Side-chain replacements in a minibinder against Calidithermus NlpD

The target was the murein hydrolase activator NlpD from Calidithermus, possibly a single domain of it, with this sequence: MANVKRLYFHPCLPAHRYSVQPGCGFLDPAYEQATGWLHPGADYNGRGGGDTDLGDPVYAVTDGTVVEVGFFKVWGNLVLIHHEGPGVWTLSAHCDQVLVQAGQRVRAGQQIGTIGKGDTRVKKPYRAHLHFEVRLFGPERIPINDWPTATFKNRRDKALVEILHTRVDPERWLEKMHALPVLPGRGLSRGRGRRARRLEERSPAH

The site comprised a helical stretch and neighbouring loops and strands, with hydrophobic side chains lying among charged ones. The starting binder had 75 residues: MEIEIKLVKVLLKLFSDGYFRQAAILLITYDLSKEVIKILIKAFRKILNESSFEEFIEYLKEYDDTEIKEFIKKE

The predicted pose of the binder on its target:
């Protein structure tokens, strides 16, 4: 494959209408305190709050191949995409609808599903949101519905190390990817000072 | 607070298992201190043979992180 520019999108667009739900970021201590679970992704919610984002589109962050789609107990609908260019897998979970199938090529910014409430057959379905993960390994190492706190029950340090070994913080990863040069040969600088300032300001807020 | 220490351990494990791309992604994604990054790169150079270290460096070049690139260029 030729070395071409890669475009990266937030999985919820337009991105300014969404944020990580307070207390529900990657490995957020408040999430663990509330649930007893180490959070392996970030939960994005519309700024309108509640279920106002139910049915909103979910997008592929960059070009990739859909590796697996499926419905899993508690999780609801999951879409796993291998992004060969950056070498990661993104998980979009709790979807209401899934608009793609295993083996399908997707482009950056292509709609892949809609925000949902997870498995609505359970006694307490989730509030509408997108649970999003950036994984360093595919299904050969991490089943699509992997949840390390459950796998390593009563062994918190093992679960934490597993999450750090197999995932990265989606907010940080997206910021780094958005900072990459947009076009080879066009020469547009992305304002490196602004990128660094933004990262610093947001890191302490989390 | 101890996340940075665990990240170092994870990075070393990824390197020892040959997961160089994953290690590069993890290193680029987090804001590890410049001093920690220097220590890690020196450790990686000692652990890996020359071709494996060059493979890791090629993955880092896919990310435009000027601090790491400048450090690697000087080393």
């Amino acid at each position: 494959m030729a070395n071409v520019k890669r475009l990266y999108f937030h999985p919820c667009l337009p991105a300014h209408r969404y944020s990580v739900q307070p207390g529900c970021g990657f490995l957020d201590p408040a999430y663990e305190q509330a649930t007893g679970w180490l959070h392996p992704g970030a939960d994005y919610n519309g700024r309108g709050g509640g279920d106002t984002d139910l049915g909103d589109p979910v997008y592929a962050v960059t070009d990739g191949t859909v590796v697996e789609v499926g419905f899993f107990k508690v999780w609801g609908n999951l879409v796993l995409i291998h992004h060969e260019g950056p070498g990661v897998w993104t998980l979009s979970a709790h979807c209401d609808q899934v608009l793609v199938q295993a083996g399908q090529r997707v482009r950056a910014g292509q709609q892949i599903g809609t925000i949902g409430k997870g498995d609505t057959r359970v006694k307490k379905p989730y509030r509408a949101h997108l649970h999003f993960e950036v994984r360093l390994f595919g299904p050969e190492r991490i089943p699509i519905n992997d949840w390390p706190t459950a796998t390593f029950k009563n062994r918190r340090d093992k679960a934490l190390v597993e999450i750090l070994h197999t995932r990265v913080d989606p907010e940080r990863w997206l910021e780094k990817m958005h900072a990459l040069p947009v076009l080879p040969g066009r020469g547009l600088s992305r304002g490196r000072g602004r990128r660094a300032r933004r990262l610093e300001e947001r890191s302490p807020a989390h | 607070m101890e996340i940075e220490i665990k990240l170092v351990k994870v990075l070393l494990k990824l390197f020892s298992d040959g997961y160089f791309r994953q290690a590069a992604i993890l290193l680029i994604t987090y804001d590890l201190s410049k001093e920690v990054i220097k220590i890690l790169i020196k450790a990686f150079r000692k652990i890996l043979n020359e071709s494996s270290f060059e493979e890791f460096i090629e993955y880092l070049k896919e990310y435009d992180d000027t601090e790491i690139k400048e450090f690697i260029k000087k080393e």

All structures and binding effects described here were computed, and experiments would be needed to confirm them. Each variant was made from, and compared with, the best design so far, called the incumbent. Replacements were always in the binder, and residues numbered above 75 always belong to the target.

The first variant combined V10→H and T66→E. In the binder's first helix, V10 had rested against target L164 and H165, whereas T66 had no lasting contact. Predicted affinity decreased sharply. H10 lay against V161 and L164, the binder shifted, and its R21 traded hydrogen bonds to the backbone of E84 and G85 for one to G87. Histidine may have been too bulky for the space valine occupied.

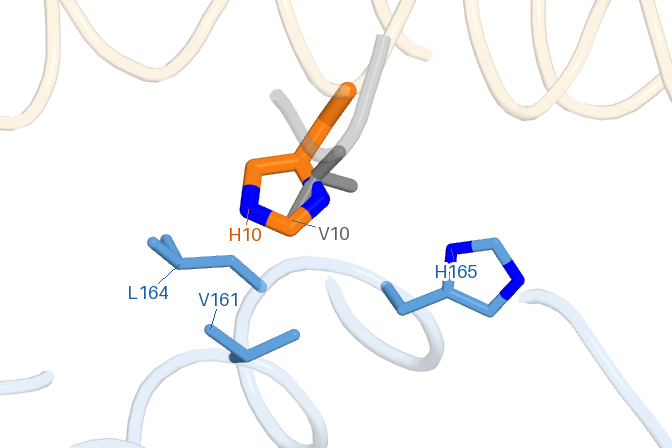
V10→H beside target V161, L164 and H165, with the old side chain in gray, the new one in orange and target residues in blue. Here and below, any dashes link polar atoms that lie close in one sampled model; the text goes by what most predictions agree on, which may be fewer bonds.

The next variant carried L7→Q and L26→S. L7 had touched target L164, and L26, in the second helix, had only grazed L136, L164 and V168. The pair was predicted to strengthen binding, and this design became the incumbent. Q7 still met L164 and S26 remained marginal, while binder K6 gained contacts with D157 and V161, and R21 with P86. A few other contacts were lost. Removing the leucines may have let the helices settle differently, although neither replacement could be credited alone.

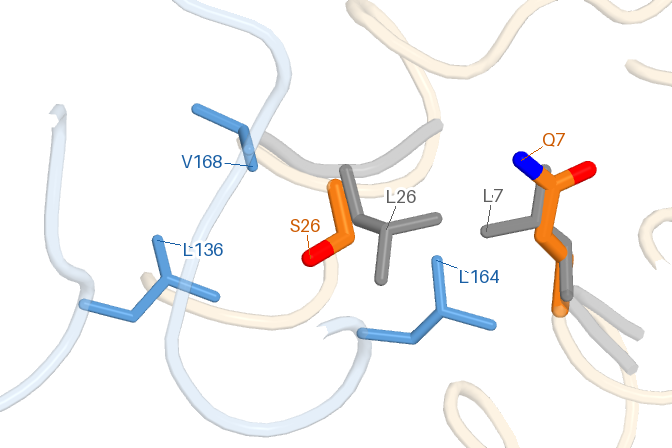
L7→Q and L26→S with target L136, L164 and V168.

I25→N was then paired with D65→E. I25 had sat against target L136 and V168, and D65 had formed a salt bridge with K176. The predicted effect was strongly negative. The binder moved, N25 merely brushed N145 and D146, and E65 had no stable partner. A polar amide probably suited the hydrophobic patch poorly, and loss of the salt bridge may have added to the cost.

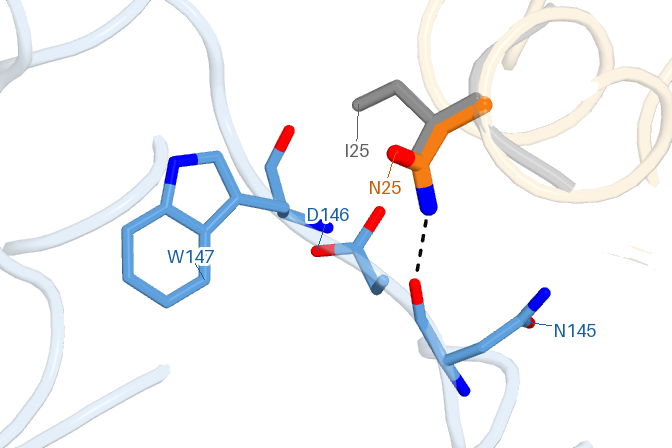
I25→N with target N145, D146 and W147, the old binder superimposed on the new pose.

S26→A and I28→V altered a serine in slight contact with target L136 and V168 and an isoleucine lying against K176. This variant was predicted to bind much worse. It adopted a different pose, in which A26 met L164 and V28 made no steady contact. The contacts did not explain why such small changes rearranged the complex.

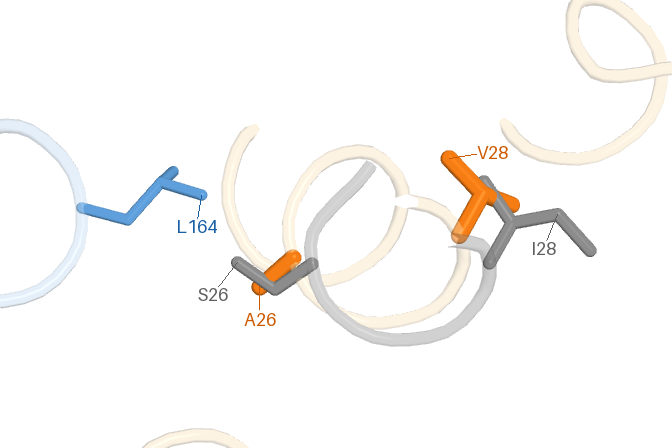
S26→A and I28→V with target L164, the old binder superimposed on the new pose.

Another variant joined L14→M to Q22→V. L14 had contacted target F137 and H165, while Q22 had lain against L136 and F137 and hydrogen-bonded to the L136 backbone. The replacements were expected to hurt binding greatly. In a shifted pose, M14 retained only H165, and V22 kept both neighbours without the hydrogen bond, which a valine side chain cannot form. Either loss could have loosened the hold on this target loop.

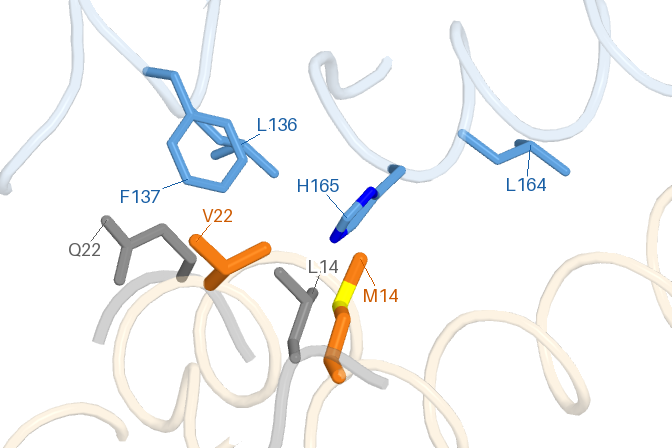
L14→M and Q22→V with target L136, F137, L164 and H165.

S33→L and K34→R changed a loop residue and its neighbour in the third helix, neither of which had touched the target consistently. There was a large decrease in predicted affinity, and the binder could no longer be placed reliably. No direct contact accounted for this. Serine often caps the start of a helix, so the binder's own fold may have suffered.

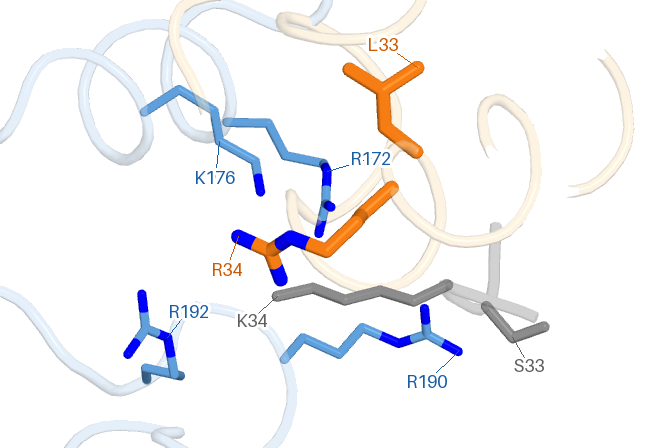
S33→L and K34→R with target R172, K176, R190 and R192, the variant overlaid on the incumbent's pose.

Q22→E came with Y30→W, replacing the glutamine bonded to target L136 and a loop tyrosine whose backbone had hydrogen-bonded to R172. Together they were predicted to weaken binding severely. No dependable arrangement of the complex emerged. Glutamate resembles glutamine in shape but cannot ordinarily donate a hydrogen bond, and its charge may have been unwelcome beside L136 and F137. The larger ring at position 30 could also have contributed.

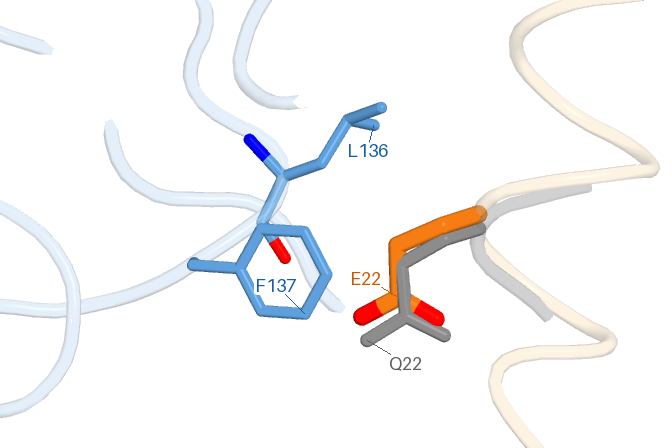
Q22→E with target L136 and F137, the variant overlaid on the incumbent's pose.

K6→T and R21→Q each removed a positive charge. K6 had touched target D157, L160 and V161, forming a salt bridge with D157, and R21 had contacted P86 and G87 and bonded to the backbone of G85 and P86. Predicted affinity was essentially unchanged, and the incumbent was retained. T6 lay against L160, V161 and L164, and Q21 kept the P86 hydrogen bond. Those contacts may have been enough to make the charges dispensable.

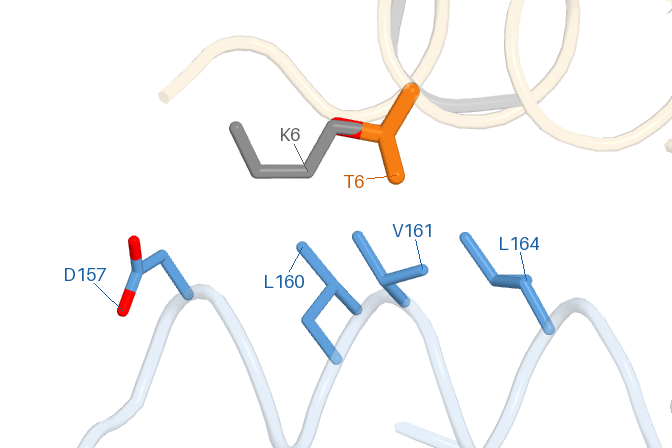
K6→T with target D157, L160, V161 and L164.

Q22→M and Y30→F revisited the residues hydrogen-bonded to target L136 and R172, respectively. The predicted effect was negative and large. F30 preserved the backbone bond to R172, and M22 still touched L136 and F137 but formed no hydrogen bond. As with valine and glutamate, the missing glutamine amide was a plausible cause, although position 22 was never changed alone.

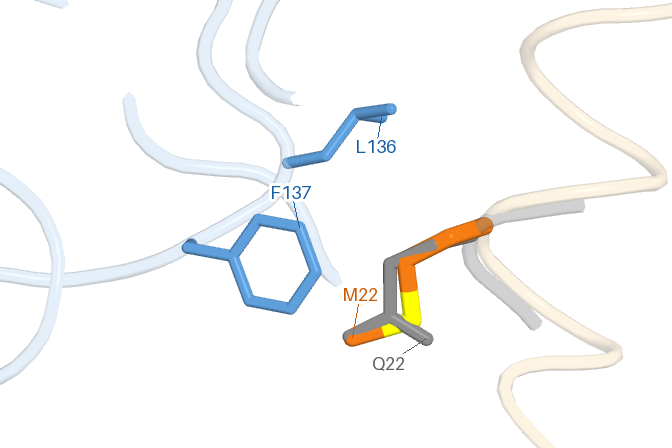
Q22→M with target L136 and F137.

In the following variant, I25→K accompanied K34→E. I25 had nestled against target L136 and V168, and K34 had lacked a regular partner. Binding was predicted to be far weaker, and the modelled complex had no trustworthy pose. Burying a charge among hydrophobic side chains is costly, so the result agreed with the asparagine variant in suggesting that position 25 needed a nonpolar residue.

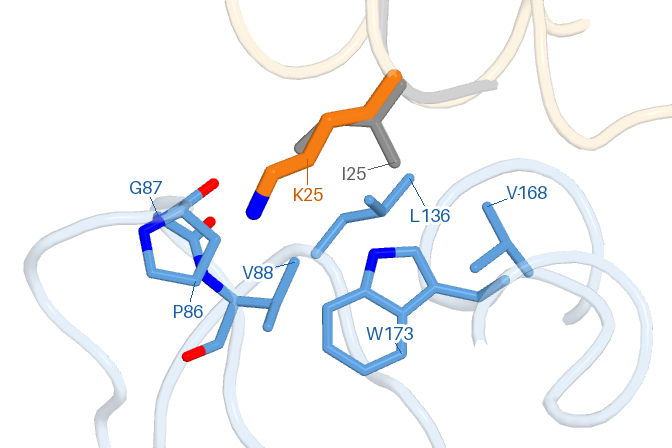
I25→K with target P86, G87, V88, L136, V168 and W173, the variant overlaid on the incumbent's pose.

L14→F was combined with I28→V. L14 had rested on target F137 and H165, and I28 on K176. Predicted affinity increased, and both replacements were carried forward in the new incumbent. F14 kept the leucine's partners and also reached L136, whereas V28 only skimmed K176 and binder Q7 lost contact with L164. The added contact suggested that the aromatic ring filled this hydrophobic surface more fully, though its effect was not isolated.

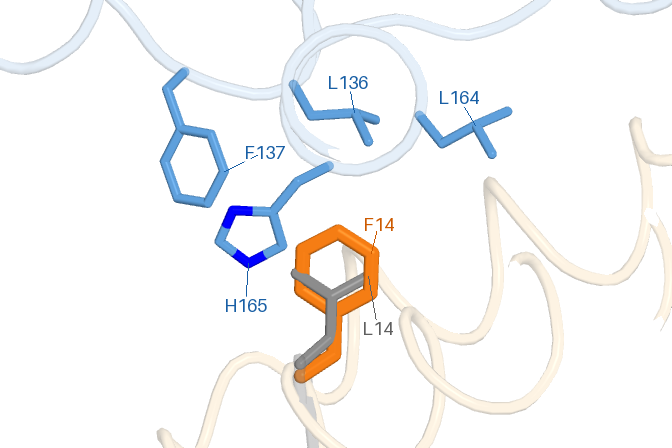
L14→F with target L136, F137, L164 and H165.

D17→E and T29→G followed. D17 had made no persistent contact, while T29, at the end of the second helix, had fitted against target V168, R172 and W173. The variant was predicted to bind far worse, and its position on the target became uncertain. Glycine was the likelier cause, because it both removes the contacting side chain and tends to destabilize helices.

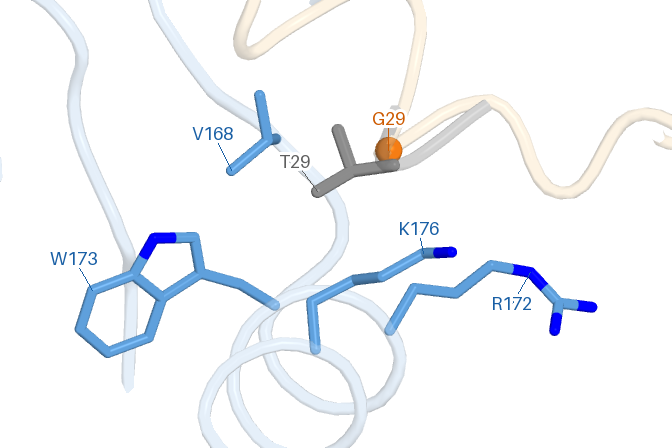
T29→G with target V168, R172, W173 and K176, the variant overlaid on the incumbent's pose.

I3→L and V36→A involved residues that had not steadily engaged the target. The predicted effect was about neutral, so the incumbent stayed. L3 reached target L160, binder Q7 regained L164, and A36 remained without a partner. The extra contacts apparently added little, or were offset by the smaller side chain at position 36.

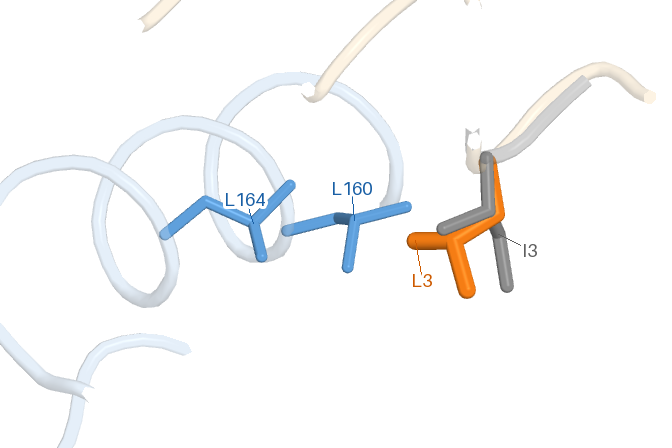
I3→L with target L160 and L164.

I3→L appeared again, this time with Y19→D. I3 had no regular partner, and Y19, in the loop after the first helix, had leaned on target F137. This combination was expected to hurt binding. L3 again met L160, and D19 still touched F137. Since the previous variant had tolerated L3, aspartate was probably responsible, a small charged group being a poor substitute for an aromatic ring beside phenylalanine.

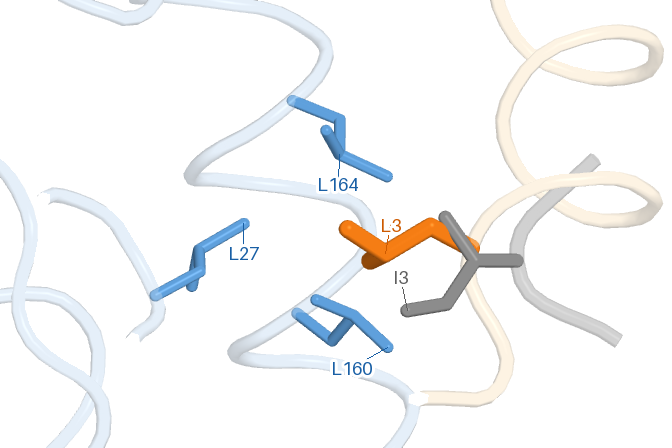
I3→L with target L27, L160 and L164.

E2→R and V10→L replaced a glutamate near the like-charged target D157 and the valine touching L164 and H165. Predicted affinity decreased steeply. R2 found no stable partner, L10 kept the valine's neighbours, and binder V28 gained contact with K176, so the contacts offered no clear explanation. Taken with the histidine variant, the result hinted that position 10 had little room for a larger side chain.

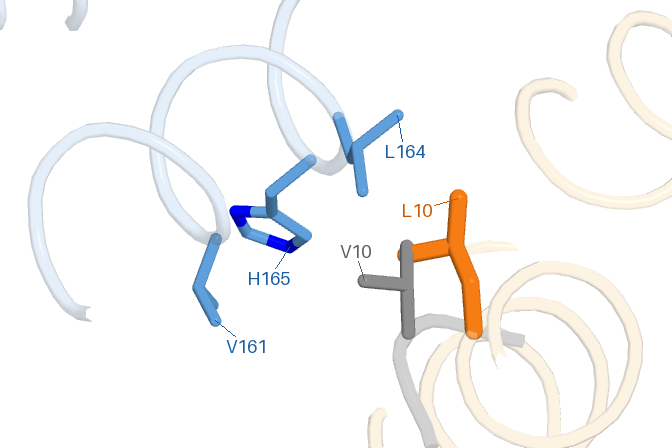
V10→L with target V161, L164 and H165.

K13→P and F14→W changed adjacent residues of the first helix. K13 had touched target H165, and F14 had spanned L136, F137 and H165. The pair was predicted to weaken binding greatly. The binder shifted, P13 made no lasting contact, and W14 kept L136 and H165 but lost F137. Proline may have distorted the helix, and tryptophan may have been too large to sit as phenylalanine had.

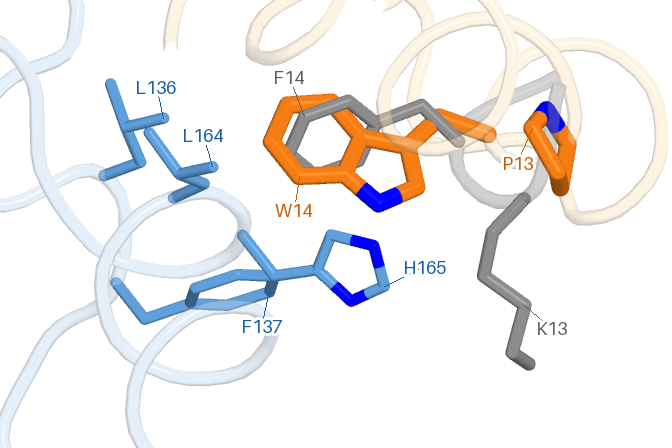
K13→P and F14→W with target L136, F137, L164 and H165.

The best design overall carried L7→Q, L14→F, L26→S and I28→V. It was predicted to bind better than the starting design, and its interface was modelled with confidence. Its sequence was: MEIEIKQVKVLLKFFSDGYFRQAAISLVTYDLSKEVIKILIKAFRKILNESSFEEFIEYLKEYDDTEIKEFIKKE

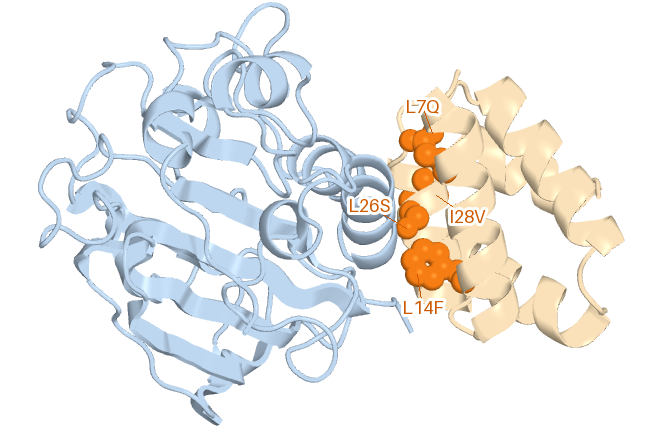
The whole final complex, with the target in pale blue, the binder in pale orange and side chains that differ from the start as orange spheres.

For this target, the predictions favoured a binder that covered the surface formed by L136, F137, L164, H165 and V168 with closely fitted side chains. Because replacements came in pairs, the individual preferences remained inferences: a compact valine at binder position 10, phenylalanine at 14, an aromatic ring at 19, a nonpolar residue at 25, and threonine at 29 against V168, R172 and W173. Glutamine was favoured at 22, although its hydrogen bond was not evident in the final model. Around this core, binder D31, D64 and D65 formed salt bridges with target R172, K5 and K176, respectively, while binder positions 3, 6 and 21 tolerated change. The predictions disfavoured extra bulk at 10, polar or charged residues at 25, acidic residues beside F137, glycine or proline in the contacting helices, and the combined replacement of S33 and K34, even though neither steadily touched the target.